Target, an HNH endonuclease from Sphingomonadales (the sequence may be one domain of it): MGAPVKHLRMKPKYSPVMNAAEKRHKAWIKSLACIGCGVVGRSDAHHTLLSVPGKRWRRDHEYLIPVCPDCHQGKNGIHGIGNELTWCERNNVDIRAASNLRAESIELGILTCLTA
Starting binder, an antibody Fv with its heavy and light variable domains: VH: QVQLQESGPGLVKPSETLSLTCTVSGGSISSSHSYWGWIRQPPGKGLEWIGSIKSDGDSYYNPSLKSRVTISVDTSKNQFSLKMNSMTAADTAVYYCAREFQYEGPGRDFVLISFFPYWGQGTLVTVSS VL: QSALTQPPSVSGAPGQRVAISCTGSSANKGSSQPFHWYQQLPRTAPKLLIYGNEFQASGVPDRFSGSQSGTSASLVITGLQPEDEADYFCQSVHSGKGHPVFGTGTKVTVL

The two are predicted to dock like this:
Amino acid sequence: MGAPVKHLRMKPKYSPVMNAAEKRHKAWIKSLACIGCGVVGRSDAHHTLLSVPGKRWRRDHEYLIPVCPDCHQGKNGIHGIGNELTWCERNNVDIRAASNLRAESIELGILTCLTA
Amino acid sequence: QVQLQESGPGLVKPSETLSLTCTVSGGSISSSHSYWGWIRQPPGKGLEWIGSIKSDGDSYYNPSLKSRVTISVDTSKNQFSLKMNSMTAADTAVYYCAREFQYEGPGRDFVLISFFPYWGQGTLVTVSS
Amino acid sequence: QSALTQPPSVSGAPGQRVAISCTGSSANKGSSQPFHWYQQLPRTAPKLLIYGNEFQASGVPDRFSGSQSGTSASLVITGLQPEDEADYFCQSVHSGKGHPVFGTGTKVTVL
Repeated sequence: MGAPVKHLRMKPKYSPVMNAAEKRHKAWIKSLACIGCGVVGRSDAHHTLLSVPGKRWRRDHEYLIPVCPDCHQGKNGIHGIGNELTWCERNNVDIRAASNLRAESIELGILTCLTA
Repeated sequence: QVQLQESGPGLVKPSETLSLTCTVSGGSISSSHSYWGWIRQPPGKGLEWIGSIKSDGDSYYNPSLKSRVTISVDTSKNQFSLKMNSMTAADTAVYYCAREFQYEGPGRDFVLISFFPYWGQGTLVTVSS
Repeated sequence: QSALTQPPSVSGAPGQRVAISCTGSSANKGSSQPFHWYQQLPRTAPKLLIYGNEFQASGVPDRFSGSQSGTSASLVITGLQPEDEADYFCQSVHSGKGHPVFGTGTKVTVL
């Protein structure tokens, strides 16, 4: 029922390259313990599909959660299950985790808050 | 950026209760997942964490002080407070309030990472002989 | 029983490199909890320098760096400046109950 949006078709035309702040944010996320199992020192940065604002890239470099290889790619992990929401429910992970970590990253000066 | 300022009496008599307040500005104390801490430093000595409180009122304390410490939050005033009972000369210190980054383990049962990106100026509390 | 041990003092001439160690107690063994570092200039509040072992806080000069190896961490100051004369504290989380624990502190003297 909603009107066709003015699609900004530039996403396929413009590769979402990480800027310096986003690279620092990713490095910081990877330094955190796995949000699924608590293991330290093994986290990768997963681009979440949950609780990302409506004006978004499919891979928004500011919306990341730390997950170890097993929780990321393992058979009981996000990609092994194939459903991130289900994985969050099974592991008691807040679906807003990425947005909460993004807010902290801004407060720490890792990410910059863009002018409105 | 968040700014913090301690307030309260600089002098407390032995056996009495210390009451300090931290006023937060430049940000909301009730932001989701906000943590706020109290740390003290006896003159010429090191830093000791006293306790922390989450914006929802959930609090936790240094086990060595737990029996006499209470931390509370007043969201309507954008403040959090420290009460410490039964003060002695050993409690003479500079008291700091601080913003705390905290990252909890699975199920939120324990803290994996905690550090303090912003601190108040500190207020000296002397417990008279 | 201190949870995090630091040397009481280190010194260096301007331009030199100094390193400050921070060593966890047996209670921190078996966990690679990250270390954080604070600078405390005379008569001021501590200021965050390094968090998560290696990340510089906003405004911290590049000559400050941190690293972790096991239950030990190190803060390195290269190109030592007179304004670096301060107390430095490491901090981590106690592996048992998961609460903040600070190091014993190191006074850096610039000769």

Both the structures and the verdicts below are computed; nobody has measured binding here, so whether any of these designs really binds is unknown. Residues are numbered sequentially along each chain as shown, not by an antibody numbering scheme.

The site on the target mixes two characters. There is a greasy part, with Trp28, Leu32, Ala33, Leu101, Leu108 and Ile110, and an acidic part, with Glu104 and Glu107 on a helix. Asn100 sits nearby on the target and offers a polar side chain.

In the starting model, the heavy chain does most of the work. Its CDR-H3 places Arg99 against Glu104 and Glu107, Phe101 against Trp28 and Glu104, Tyr103 against Leu32, Ala33 and Leu101, and Phe115 and Pro117 against Leu108. Ile113 covers Leu32, Pro106 lies along Gly36 to Gly38, and Tyr118 reaches Glu107. From CDR-H1, His33 meets Asn100. The light chain adds Tyr51, on Trp28, Leu108 and Ile110, and Phe55, on Ala27, Trp28 and Ser31.

Each design below changes the incumbent, meaning the best design so far. Try guessing each result before reading on.

## Design 1: heavy-chain R99F and Y103F

Two CDR-H3 swaps come together. Heavy-chain Arg99 forms salt bridges with target Glu104 and Glu107. Heavy-chain Tyr103 packs on Leu32, Ala33 and Leu101, and its side chain hydrogen-bonds to the backbone of Ala33 and Ile35. Both become Phe, which removes a charge at one position and a hydroxyl at the other.

This design underperforms the incumbent in silico by a wide margin, so the starting binder stays. The model gives no trustworthy placement for either new side chain. Losing the positive charge beside two glutamates is a likely contributor, but the pair can't be split from this result.

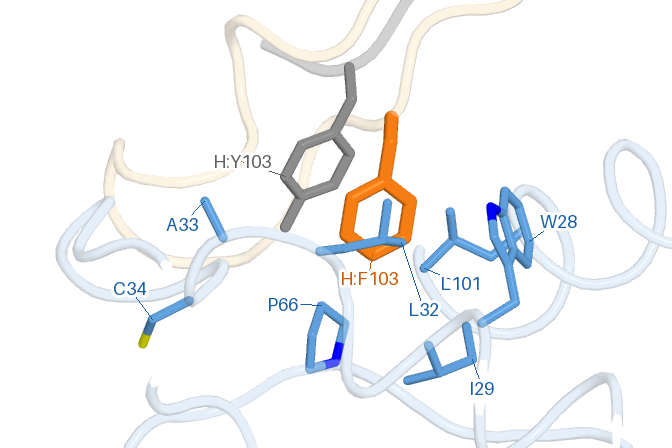
Close-up of heavy-chain Y103F laid onto the earlier design's pose, with the old side chain gray, the new one orange and target residues including Leu32, Ala33 and Leu101 blue. Dashes in these pictures mark polar contacts in a single prediction; the discussion ignores those that don't recur across predictions.

## Design 2: heavy-chain R99G

Here Arg99 changes alone. The same salt bridges to target Glu104 and Glu107 are at stake, and Gly has no side chain to offer in their place.

The swap is predicted to be strongly deleterious, and the incumbent is unchanged. No reliable new contacts can be read from the model. With nothing else altered, the loss traces to this position, probably because the two acidic residues lose their positively charged partner.

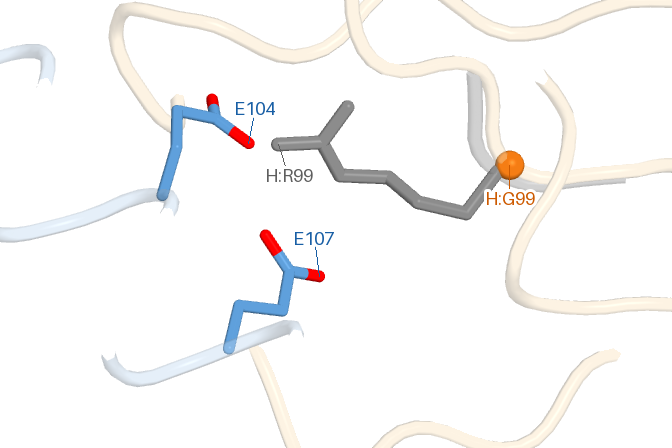
Close-up of heavy-chain R99G laid onto the earlier design's pose, with target Glu104 and Glu107.

## Design 3: heavy-chain R99F and light-chain F55E

Heavy-chain Arg99 becomes Phe again, this time with a swap in CDR-L2. Light-chain Phe55 packs on target Ala27, Trp28 and Ser31, and Glu would put a negative charge there.

The pair is predicted to destabilize the complex severely, so neither swap is kept. The interface is not modelled with confidence at either position. Both changes plausibly hurt, one by removing a useful charge and the other by placing a charge against a largely greasy patch, but their shares can't be separated.

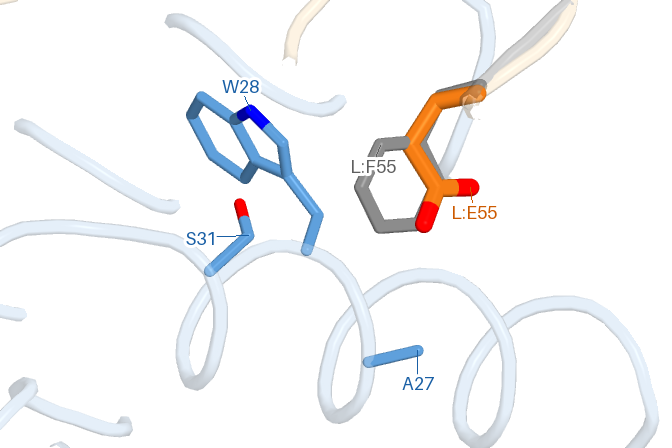
Close-up of light-chain F55E laid onto the earlier design's pose, with target Ala27, Trp28 and Ser31.

## Design 4: light-chain F55N

Now light-chain Phe55 changes by itself. The aromatic ring on target Ala27, Trp28 and Ser31 gives way to Asn, which is smaller and polar but uncharged.

In silico, this design falls far behind the incumbent, which stays in place. Asn55 has no dependable pose to inspect. The likely reason is the loss of hydrophobic, aromatic surface next to Trp28; a negative charge isn't needed to do damage here.

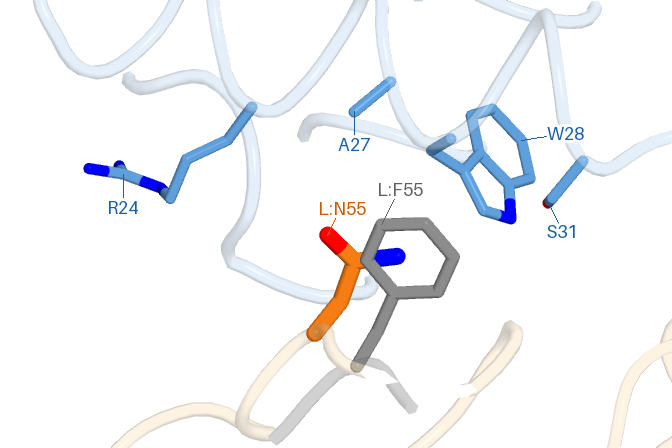
Close-up of light-chain F55N, with target Arg24, Ala27, Trp28 and Ser31.

## Design 5: heavy-chain I113L and F115A

Both swaps are in CDR-H3. Heavy-chain Ile113 packs on target Leu32, and Phe115 packs on target Leu108. Leu keeps the first side chain greasy and similar in size, while Ala trims the second to a stub.

The combination is predicted to be highly deleterious, and the incumbent holds. The model can't say with any confidence where the new residues sit. Ala115 offers much less surface to Leu108, which may explain the drop, though I113L can't be cleared from this design alone.

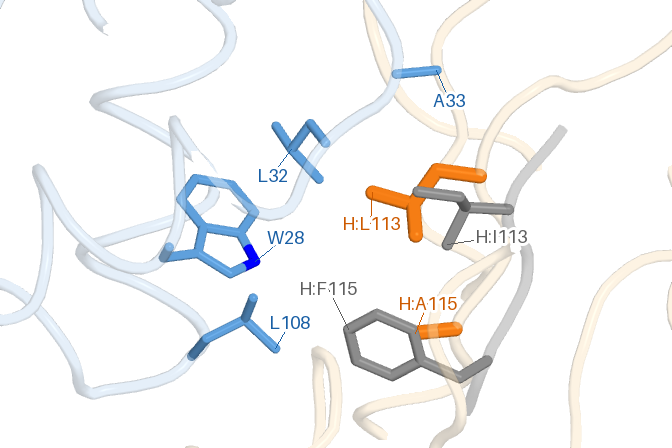
Close-up of heavy-chain I113L and F115A, with target Trp28, Leu32, Ala33 and Leu108.

## Design 6: light-chain S58P

Light-chain Ser58, in CDR-L2, only grazes target Leu108. The swap to Pro adds greasy bulk but also a ring that restricts the backbone.

This one underperforms in silico, clearly though not as drastically as the designs before it, and Ser58 stays. The pose of Pro58 is too uncertain to interpret. So slight a starting contact doesn't explain the result; a strained loop is possible, but the contacts don't show it.

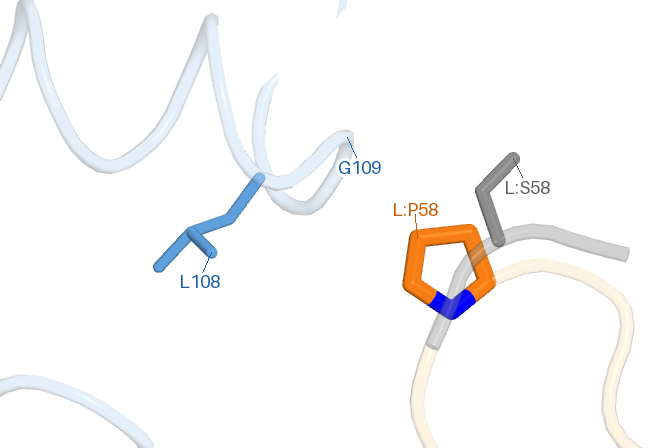
Close-up of light-chain S58P, with target Leu108 and Gly109.

## Design 7: heavy-chain F101H and Y118H

Two CDR-H3 aromatics become His. Heavy-chain Phe101 packs on target Trp28 and Glu104. Heavy-chain Tyr118 packs on Glu107, and its side chain hydrogen-bonds to that residue's backbone.

The double swap is predicted to destabilize the complex by a large margin, leaving the incumbent as it was. Neither His settles into a pose worth trusting. His is more polar than Phe, which may suit the contact with Trp28 poorly, but either position could be responsible.

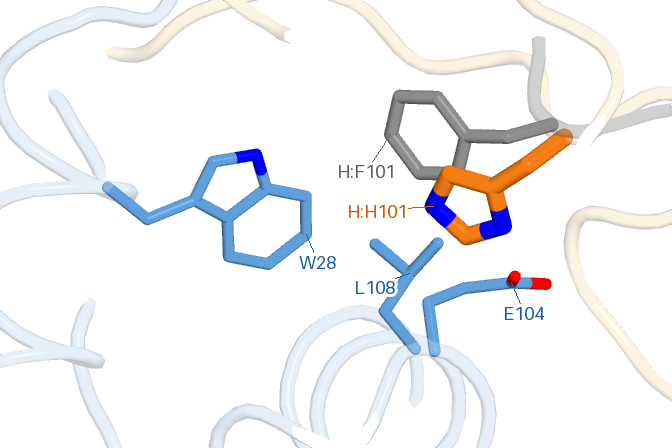
Close-up of heavy-chain F101H laid onto the earlier design's pose, with target Trp28, Glu104 and Leu108.

## Design 8: heavy-chain S32W and R99M

Heavy-chain Ser32, in CDR-H1, makes only a marginal contact with target Asn100, and Trp is far larger. Alongside it, Arg99 with its salt bridges to Glu104 and Glu107 becomes Met, which is long and flexible but uncharged.

The result is far worse than the incumbent in silico, and both swaps are dropped. New contacts can't be assigned with confidence. Met's length doesn't replace Arg's charge, which fits the loss, although the bulky Trp32 may also contribute.

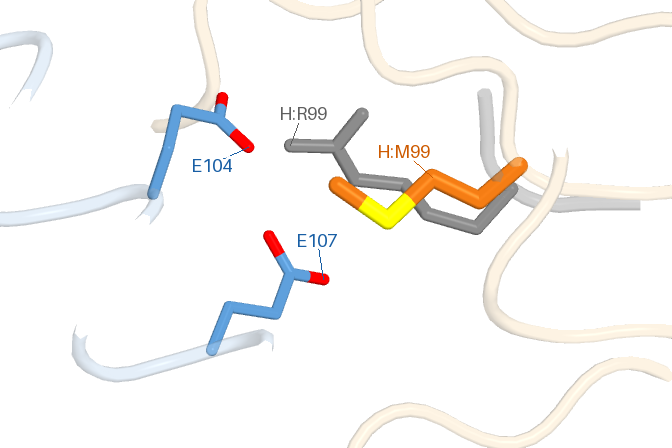
Close-up of heavy-chain R99M laid onto the earlier design's pose, with target Glu104 and Glu107.

## Design 9: heavy-chain R99Y

Arg99 changes alone once more, facing the same two glutamates. Tyr is large and can hydrogen-bond, so it is a fair test of whether polarity and size can stand in for charge.

The swap is predicted to be strongly deleterious, and Arg99 remains. Tyr99 has no well-defined pose. The inference is that a neutral side chain, even a polar one, doesn't make up for the lost salt bridges.

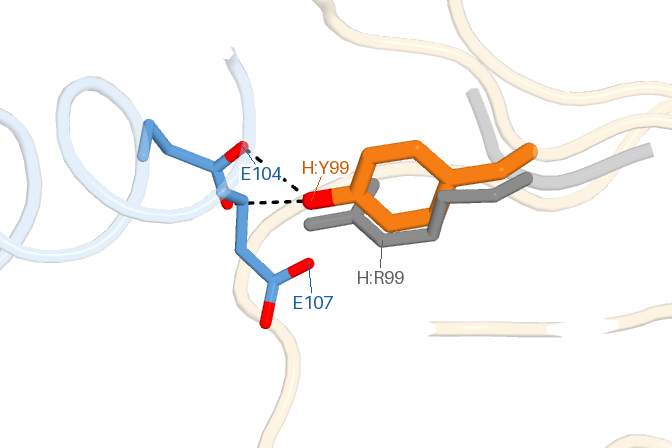
Close-up of heavy-chain R99Y, with target Glu104 and Glu107.

## Design 10: heavy-chain F101I and G107A

Heavy-chain Phe101, which packs on target Trp28 and Glu104, becomes Ile, greasy but not aromatic. Gly107, also in CDR-H3, has no steady contact with the target and becomes Ala.

The pair underperforms in silico, by a plain rather than a dramatic margin, and isn't carried forward. The modelled positions of both residues are unreliable. Losing the ring beside Trp28 is one plausible cause, but a less flexible loop at position 107 is another.

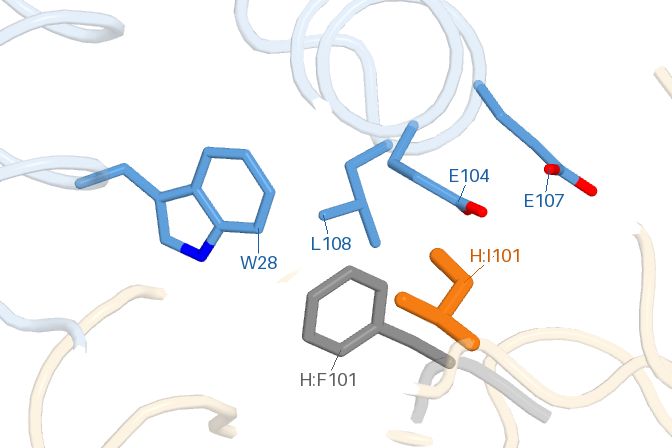
Close-up of heavy-chain F101I, with target Trp28, Glu104, Glu107 and Leu108.

## Design 11: heavy-chain P106A

Heavy-chain Pro106, in CDR-H3, packs on target Gly36, Cys37 and Gly38. Ala removes the ring and most of that surface.

The swap is predicted to be neutral, and the incumbent keeps Pro106. In the new model, the backbone of Ala106 hydrogen-bonds to the backbone of target Ile35. That contact may offset the lost packing.

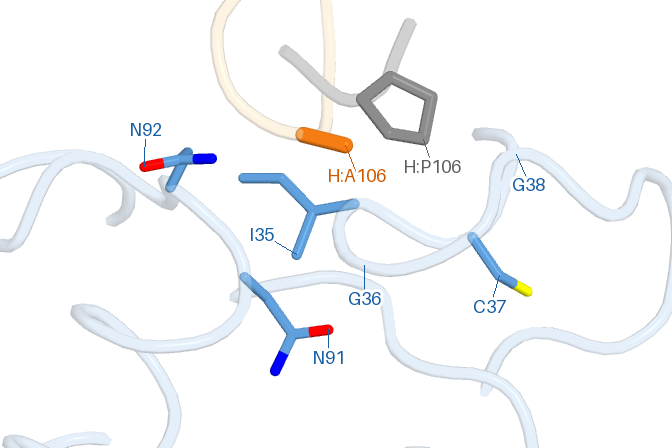
Close-up of heavy-chain P106A, with target Ile35, Gly36, Cys37, Gly38, Asn91 and Asn92.

## Design 12: heavy-chain I113V

Heavy-chain Ile113 packs on target Leu32. Val has the same branched, greasy character but is slightly smaller.

In silico, the two versions come out about level, so Ile113 stays. Val113 shows no steady contact with the target, so the packing on Leu32 seen with Ile is apparently not decisive by itself.

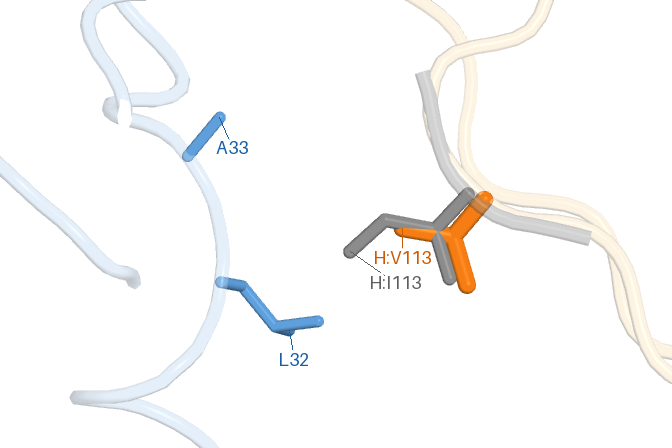
Close-up of heavy-chain I113V, with target Leu32 and Ala33.

## Design 13: heavy-chain P117L

Heavy-chain Pro117, near the end of CDR-H3, packs on target Leu108. Leu is also hydrophobic, but its side chain is longer and more flexible.

This design outperforms the incumbent in silico and replaces it, so Leu117 is carried forward. Leu117 packs on Glu107 as well as Leu108. Meanwhile, Arg99 loses its contacts with Glu107, salt bridge included, but keeps its salt bridge to Glu104. The added greasy contact at Leu108 and its neighbor probably outweighs that cost.

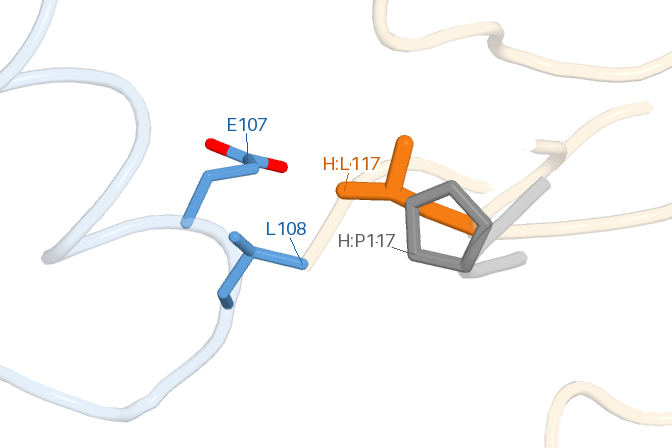
Close-up of heavy-chain P117L, with target Glu107 and Leu108.

## Design 14: heavy-chain R99Y and L117M

Working from the new incumbent, Arg99, now bridged to target Glu104 only, becomes Tyr. The newly adopted Leu117, on Glu107 and Leu108, becomes Met.

The pair is predicted to be severely deleterious, and the incumbent keeps Arg99 and Leu117. Neither replacement has a pose firm enough to read. Loss of the charge facing Glu104 is the likelier cause, since R99Y alone also fails badly in the starting background; the effect of Met117 remains unknown.

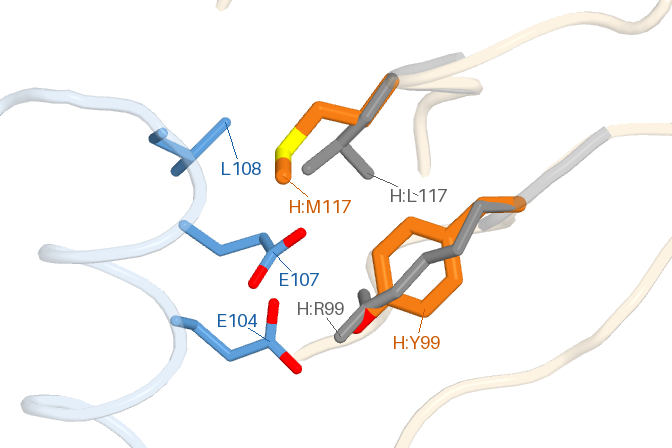
Close-up of heavy-chain L117M and R99Y laid onto the earlier design's pose, with target Glu104, Glu107 and Leu108.

## Design 15: heavy-chain H33Y and D109G

Heavy-chain His33, in CDR-H1, packs on target Asn100 and hydrogen-bonds to it. Tyr is larger. In CDR-H3, Asp109 has no steady contact with the target and becomes Gly, losing its negative charge.

Together the swaps are predicted to be beneficial, and both join the incumbent. Tyr33 gives up the hydrogen bond but packs on Asn100, Ala103 and Glu104, while Phe115 gains a contact with Trp28. Tyr's broader surface is a reasonable explanation, but D109G could contribute too.

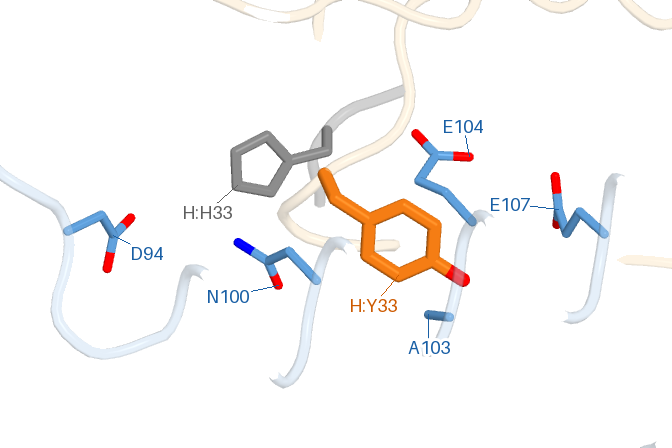
Close-up of heavy-chain H33Y, with target Asp94, Asn100, Ala103, Glu104 and Glu107.

## Design 16: heavy-chain Y103Q and light-chain S32G

Heavy-chain Tyr103 now packs on target Leu32 and Ala33, with side-chain hydrogen bonds to the backbone of Ala33 and Ile35. Gln is smaller and not aromatic, but still polar. Light-chain Ser32, in CDR-L1, merely brushes target Val40 and becomes Gly.

The design outperforms the incumbent in silico, so both swaps are adopted. Gln103 keeps the hydrogen bond to the Ala33 backbone and packs on Ala33. Around it, heavy-chain Phe101 gains Leu32, and Leu112 gains Ala33 and Gly38. In exchange, Pro106 loses Gly36, Phe115 loses Trp28 and Leu117 loses Glu107. The smaller Gln may let its neighbors pack closer, though S32G isn't tested separately.

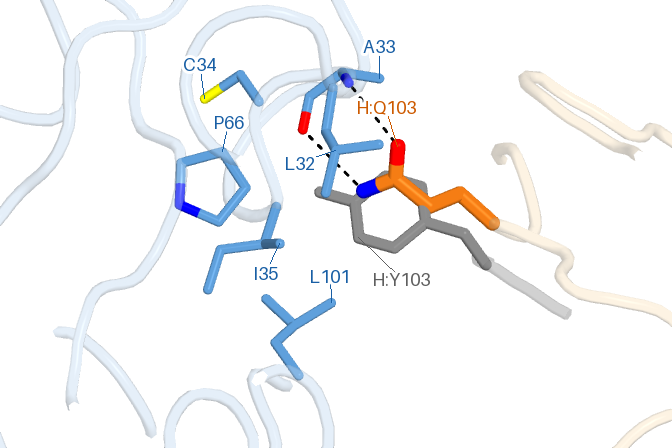
Close-up of heavy-chain Y103Q, with target Leu32, Ala33, Cys34, Ile35, Pro66 and Leu101.

## Design 17: heavy-chain G105A

Heavy-chain Gly105, in CDR-H3, has no steady contact with the target. Ala adds a single methyl group.

The swap is predicted to be neutral, and Gly105 stays. Ala105 makes no steady contact either, in keeping with a position that faces little of the target.

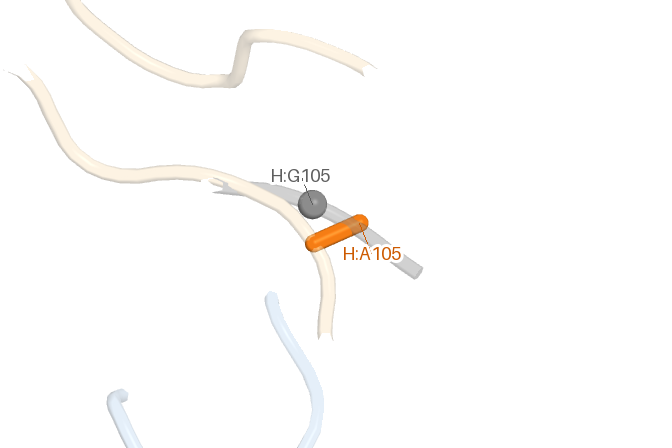
Close-up of heavy-chain G105A, with no target residue close enough to be drawn.

## Where the incumbent ends up

The overall best is the design adopted with Y103Q and S32G. It carries heavy-chain H33Y, Y103Q, D109G and P117L plus light-chain S32G, and it is predicted to be far better than the starting binder. In its model, Arg99 again bridges both Glu104 and Glu107.

Best design: VH: QVQLQESGPGLVKPSETLSLTCTVSGGSISSSYSYWGWIRQPPGKGLEWIGSIKSDGDSYYNPSLKSRVTISVDTSKNQFSLKMNSMTAADTAVYYCAREFQQEGPGRGFVLISFFLYWGQGTLVTVSS VL: QSALTQPPSVSGAPGQRVAISCTGSSANKGSGQPFHWYQQLPRTAPKLLIYGNEFQASGVPDRFSGSQSGTSASLVITGLQPEDEADYFCQSVHSGKGHPVFGTGTKVTVL

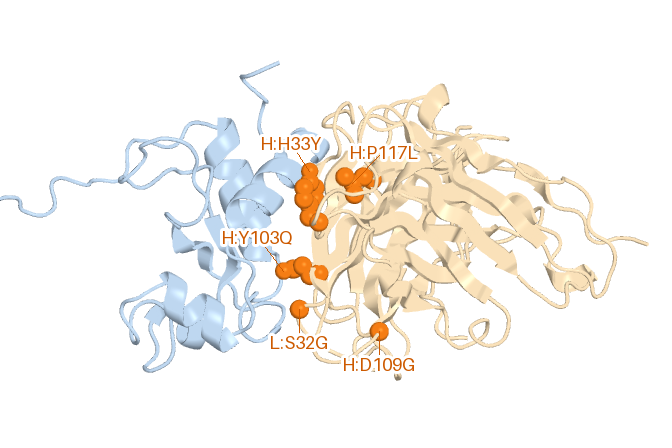
The whole final complex, with the target pale blue, the binder pale orange and the side chains that differ from the start shown as orange spheres.

## What this target wants from a binder

The predictions favor a positive charge facing Glu104 and Glu107. Heavy-chain Arg99 fills that role, and every neutral replacement comes with a large predicted loss, including Gly and Tyr tested alone.

They also favor greasy side chains over Trp28 and Leu108. Light-chain Phe55 should stay aromatic as far as these trials show: Asn alone fares far worse, and Glu fails alongside R99F. At heavy-chain position 117, Leu beats Pro on its own, while Met is unresolved. Heavy-chain Phe101 and Phe115 look worth keeping, but their replacements were tried only in pairs. The same doubt covers Tyr118, which hydrogen-bonds to the Glu107 backbone.

Near Asn100, Tyr at heavy-chain position 33 looks favorable, and near Ala33, so does Gln at position 103, which keeps a backbone hydrogen bond with less bulk. Each arrived with a partner swap, so the credit is shared.

Heavy-chain positions 105, 106 and 113 tolerate the small changes G105A, P106A and I113V, and offer little predicted gain from them. What the predictions advise against is removing the charge at Arg99, putting a polar or acidic residue at light-chain Phe55, or placing Pro at light-chain Ser58.